The binder covers a face of the target built from several helices and the loops between them. Greasy leucines and isoleucines sit at one end, and a band of acidic residues runs along the rest, with a few arginines and lysines mixed in. The target is the HTH-type transcriptional regulator Xre, from a family that uses a helix-turn-helix fold to grip DNA. The binder is a 78-residue minibinder with three helices.

Everything here, structures and outcomes alike, comes from a structure prediction model, and no experiment has checked it.

Target sequence: MGEFYKVFKSLRQERGYSQAYLSDVLDISRSAISMYENGNREPDFETLEKIADFFQVDADYLLGHTKVSAIPAEKQTYEPTYEDIQSLIARNGKKLTVEQKQDIIRILLSDD
Starting binder sequence: SSDEEFEQILELMIELLESLVERMVAEGLSAREARRIKRAFKRAARSERRNSRRFARALRNMFRTAFRLLRRLQRRRQ

In the starting model, the binder's helix 1 lays L12, M13 and L16 against the target's greasy end, which includes L88, I104, I107 and L108. Helix 2 points R36 and R43 at the target's D24 and D27. Helix 3 runs past the target's Y21, D53, E79 and D84. Each design below is compared with the template, the best design so far, and replaces it only if it is predicted to do better.

## Design 1: M13F + E15F + A40G

This triple mutant is predicted to bind more weakly than the template, which stays unchanged. In the template, M13 packs against the target's I104, I107 and L108, A40 rests on D24, and E15 has no lasting contact. The mutant's modelled pose is too uncertain to read new contacts from, so the loss can't be pinned on any one of the three.

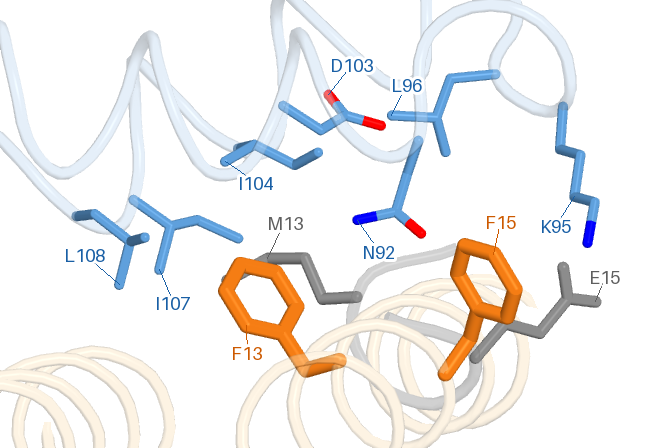
M13F and E15F on helix 1 (old side chains gray, new ones orange), near the target's I104, I107 and L108 (blue). Only one of the repeated predictions is pictured each time, with dashes for its possible hydrogen bonds; the text counts only contacts that most of the models share.

## Design 2: E15F + S19A + R57W

Here too, the model expects a weaker binder, and the template is kept. Of the three positions, only S19 has a steady partner: it hydrogen-bonds to the target's N92. Alanine has no hydroxyl and can't make that bond, which may contribute. The two large aromatics arrive at the same time, though, and the mutant's contacts are not reliably placed.

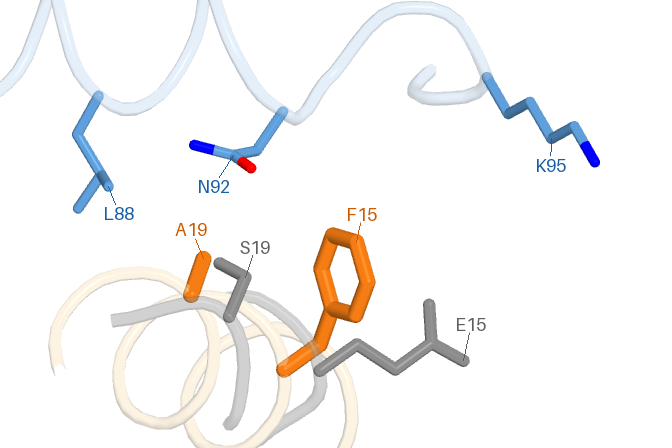
S19A and E15F on helix 1, with the target's L88, N92 and K95.

## Design 3: M62Y

This single mutation is computed to be strongly unfavorable, so the template holds. M62 sits on helix 3 and only grazes the target's Y21. Losing so slight a contact hardly explains so large a drop. Tyrosine is bulkier and more polar than methionine, and may fit poorly here, but the model gives no dependable pose to confirm it.

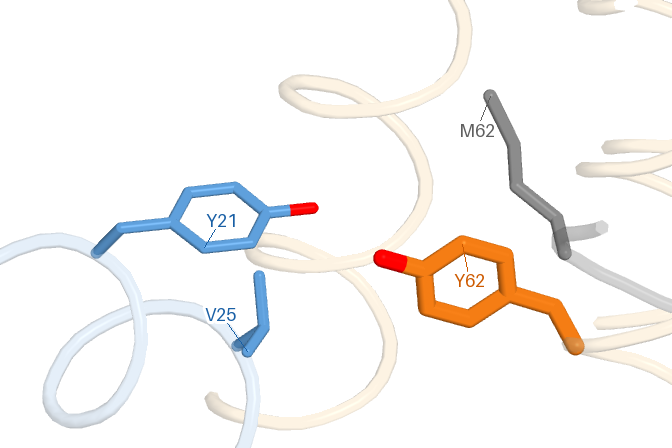
M62Y on helix 3, beside the target's Y21 and V25.

## Design 4: A40V + R71K

The pair is predicted to diminish binding, and neither mutation is carried forward. A40 touches the target's D24. R71 does more: it hydrogen-bonds to the backbone of Y78 and E79, packs on Y78 and forms a salt bridge with D84. Lysine keeps the positive charge but has fewer groups to hydrogen-bond with, a possible cost. A40V changes alongside it, so the blame can't be divided.

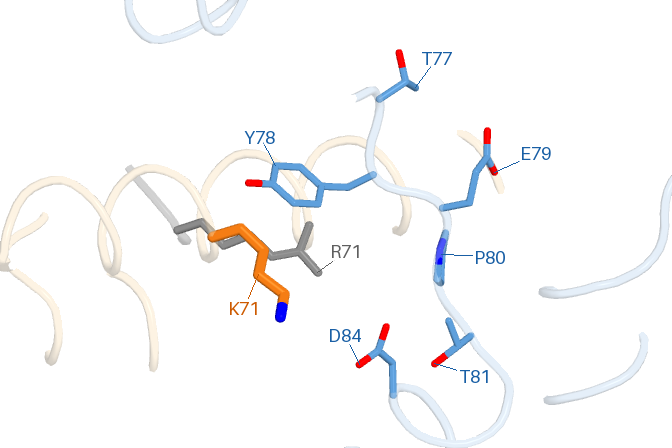
R71K on helix 3, near the target's Y78, E79 and D84.

## Design 5: R36H

With this mutation the binder is expected to be weaker, and the template remains in place. R36, on helix 2, packs on the target's D24 and D27 and forms a salt bridge with D27. Histidine is shorter and mostly uncharged at neutral pH, so it probably answers these aspartates less well. The new side chain's own contacts can't be read with confidence.

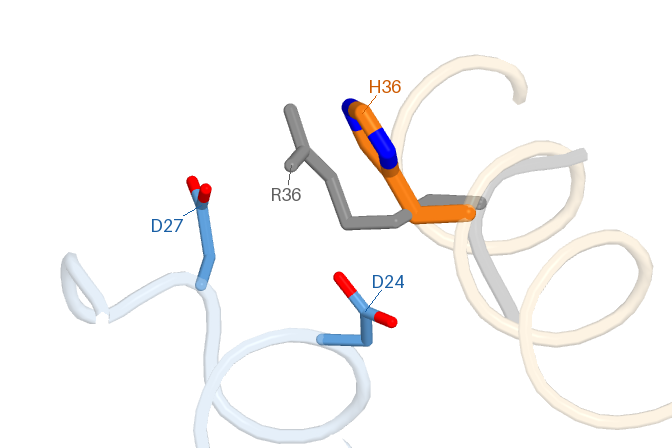
R36H on helix 2, laid onto the earlier design's pose, facing the target's D24 and D27.

## Design 6: A56L + R75K

A predicted loss follows from this pair, and the template carries on as before. A56 lightly brushes the target's I107, while R75 forms a salt bridge with D53. Lysine could in principle keep that charge pairing, and leucine adds bulk near a greasy residue, so the known contacts don't explain the result. Nor do they say which mutation matters.

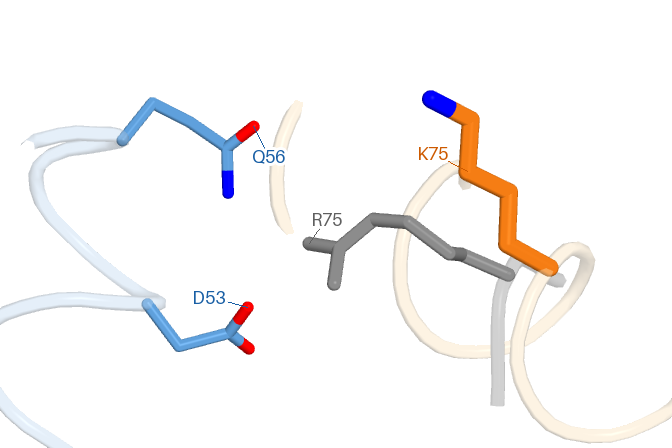
R75K on helix 3, laid onto the earlier design's pose, with the target's D53 and Q56.

## Design 7: R75V

On its own, this mutation is predicted to weaken binding, and arginine stays at position 75. Valine carries no charge, so it can't form the salt bridge that R75 makes with the target's D53. That is the likeliest reason for the loss, though the mutant's pose is uncertain.

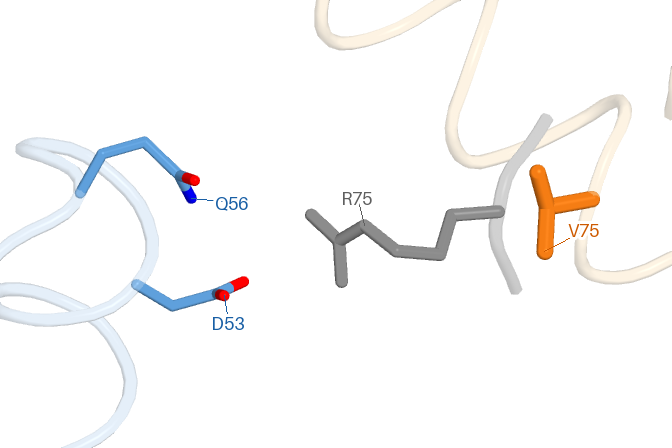
R75V on helix 3, with the target's D53 and Q56.

## Design 8: S19G

This design is computed to be unfavorable, leaving the template as it was. S19 both packs against the target's N92 and hydrogen-bonds to it. Glycine has no side chain to do either, which probably accounts for the loss. Here the serine is changed alone, so the result does belong to this position.

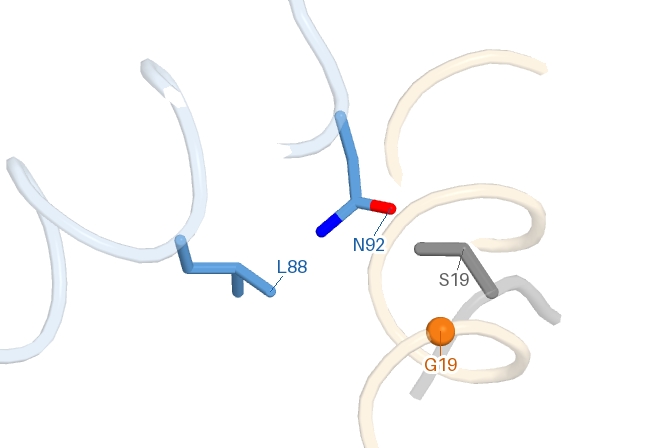
S19G on helix 1, near the target's L88 and N92.

## Design 9: E33R + S47E

Together these two are predicted to boost binding, and the pair becomes the new template. E33 had no steady contact with the target. R33 packs on D27 and forms a salt bridge with it, swapping a negative charge for a positive one near an acidic residue. That plausibly helps. E47, like S47 before it, makes no steady contact, but the two were not tested apart. Elsewhere, R68 now hydrogen-bonds to the backbone of the target's F54, and R75 to Y78.

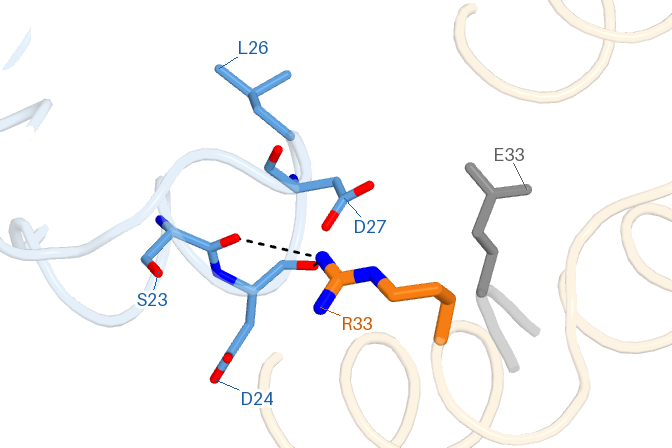
E33R on helix 2, with the target's D24 and D27.

## Design 10: M13A

Made on the new template, this mutation is predicted to give a weaker binder and is not kept. M13 packs on the target's I104, I107 and L108, and the much smaller alanine has no steady contact with any of them. The lost greasy contact is a likely cause. I9 also loses its packing on Q100, while T65 gains contacts with Y21 and V25.

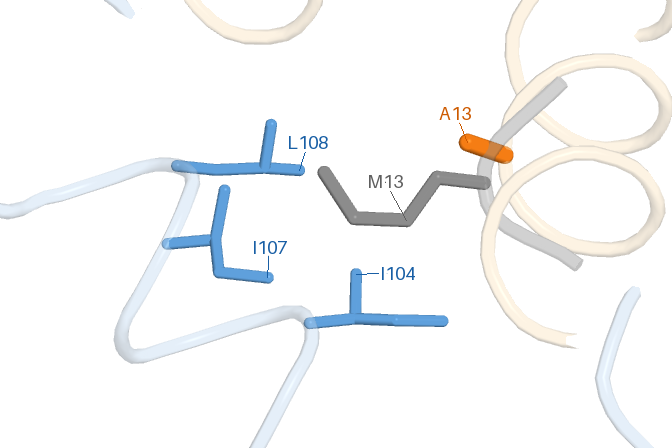
M13A on helix 1, with the target's I104, I107 and L108.

## Design 11: L16V

Shortening this leucine is predicted to bring a large loss, and the template keeps L16. The leucine packs on the target's L88, N92 and I104. Valine still reaches L88 and N92 but no longer I104. The smaller side chain probably fills this greasy spot less well.

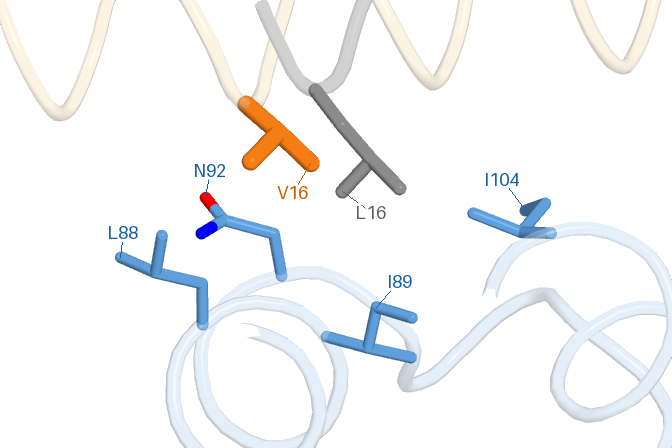
L16V on helix 1, near the target's L88, N92 and I104.

## Design 12: L16I + R60L

The model expects this double mutant to bind far more weakly, and the template is unchanged. L16 again gives up its place against L88, N92 and I104. R60, on helix 3, hydrogen-bonds to the backbone of the target's I107, S110 and D112, which leucine's side chain can't do. Either change could be costly, and with no trustworthy pose for the mutant, the two can't be separated.

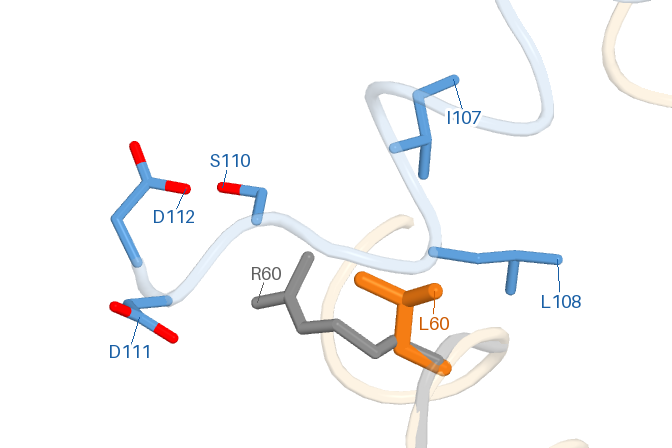
R60L on helix 3, laid onto the earlier design's pose, with the target's I107, S110 and D112.

## Design 13: F67A + R68S

This pair is computed to be highly unfavorable, so both original residues stay. F67 packs on the target's P80 and D84, but A67 only skims Y78. R68 loses its salt bridge with E79, and S68 makes just slight contact with D53 and F54. Two large side chains become small ones at once, which probably leaves this stretch poorly filled. Some contacts elsewhere go too, including R33's salt bridge with D27.

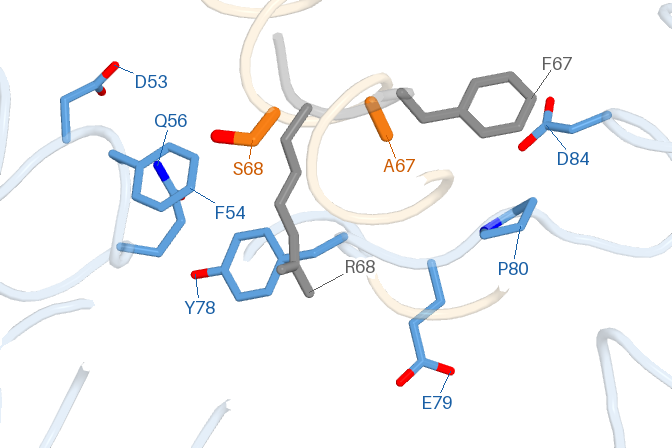
F67A and R68S on helix 3, with the target's D53, Y78, E79, P80 and D84.

## Design 14: R68W

Changed alone, position 68 yields a predicted gain, and W68 joins the template. R68 had hydrogen-bonded to the backbone of F54, packed on Q56 and Y78, and paired its charge with E79. W68 gives up that salt bridge but packs on the target's L26, K50, D53, F54 and Y78, and hydrogen-bonds to D53. The broad aromatic surface likely suits this mixed patch better than the arginine did.

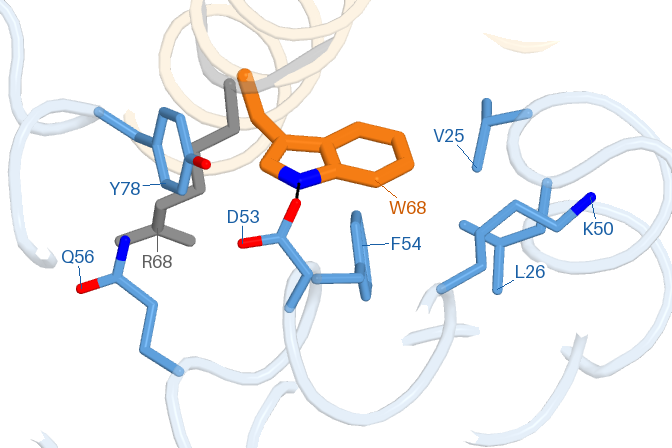
R68W on helix 3, with the target's L26, K50, D53, F54 and Y78.

## Design 15: R36I + W68D

Much weaker binding is predicted for this pair, and the template keeps both R36 and W68. R36 packs on the target's D24 and forms a salt bridge with it, and W68 covers the patch around F54 and Y78. Isoleucine has no charge to offer D24, while aspartate is small and would bring a negative charge close to D53. Both are plausible costs, but their shares are unknown.

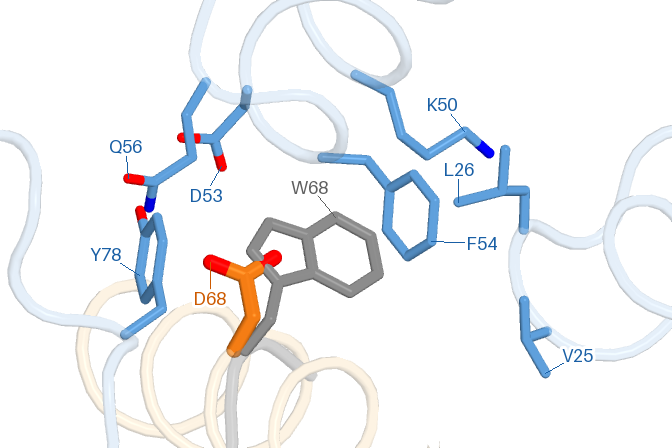
W68D on helix 3, laid onto the earlier design's pose, with the target's K50, D53, F54 and Y78.

## Design 16: M13A + L20I + R23E

This trio is predicted to bind more tightly than the template and takes its place. R23 had sat close to the target's R91, positive beside positive. E23 instead forms a salt bridge with R91 and hydrogen-bonds to N92, a likely source of the gain. I20 keeps its packing on L88 and adds N92. A13 only just meets I104, and M13A was predicted to hurt when tried alone, so it may simply be tolerated here. The three were never separated on this template.

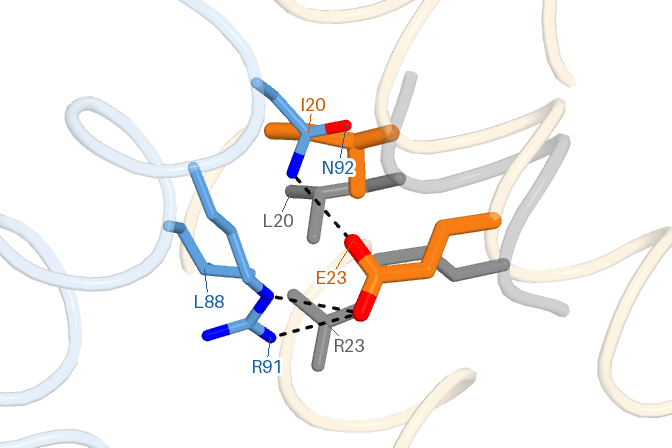
L20I and R23E on helix 1, with the target's L88, R91 and N92.

## The final design

The last template is the best of the series, and is predicted to bind far more tightly than the starting design. It carries M13A, L20I, R23E, E33R, S47E and R68W.

Final binder sequence: SSDEEFEQILELAIELLESIVEEMVAEGLSARRARRIKRAFKRAAREERRNSRRFARALRNMFRTAFWLLRRLQRRRQ

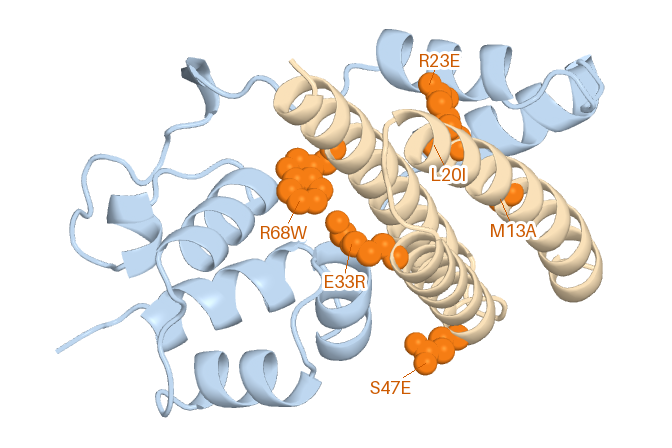
The whole final complex, target pale blue and binder pale orange, with the changed side chains as orange spheres.

## What this target wants from a binder

On helix 1, the predictions favor leucine at position 16, against the target's I104 and its neighbors: valine alone, and isoleucine alongside another change, both came out far weaker. Serine at 19 suits N92. An acidic residue at 23 seems to suit R91, though that gain was shared. Position 13 is less settled: alanine looked harmful alone, yet is part of the best design.

On helix 2, the target's D24 and D27 call for positive charge. Arginine is favored at 36 and, less certainly, at 33.

On helix 3, tryptophan at 68 has the clearest support, covering the patch from L26 to Y78. Arginine at 75 answers D53; valine lost out alone, and lysine did so only in a pair. R60, F67 and R71 make useful-looking contacts, but were changed only in combination.

What to avoid, by these predictions, is removing positive charge that faces the target's aspartates, trimming the greasy side chain at 16, putting tyrosine at 62, or placing small or acidic residues at 68.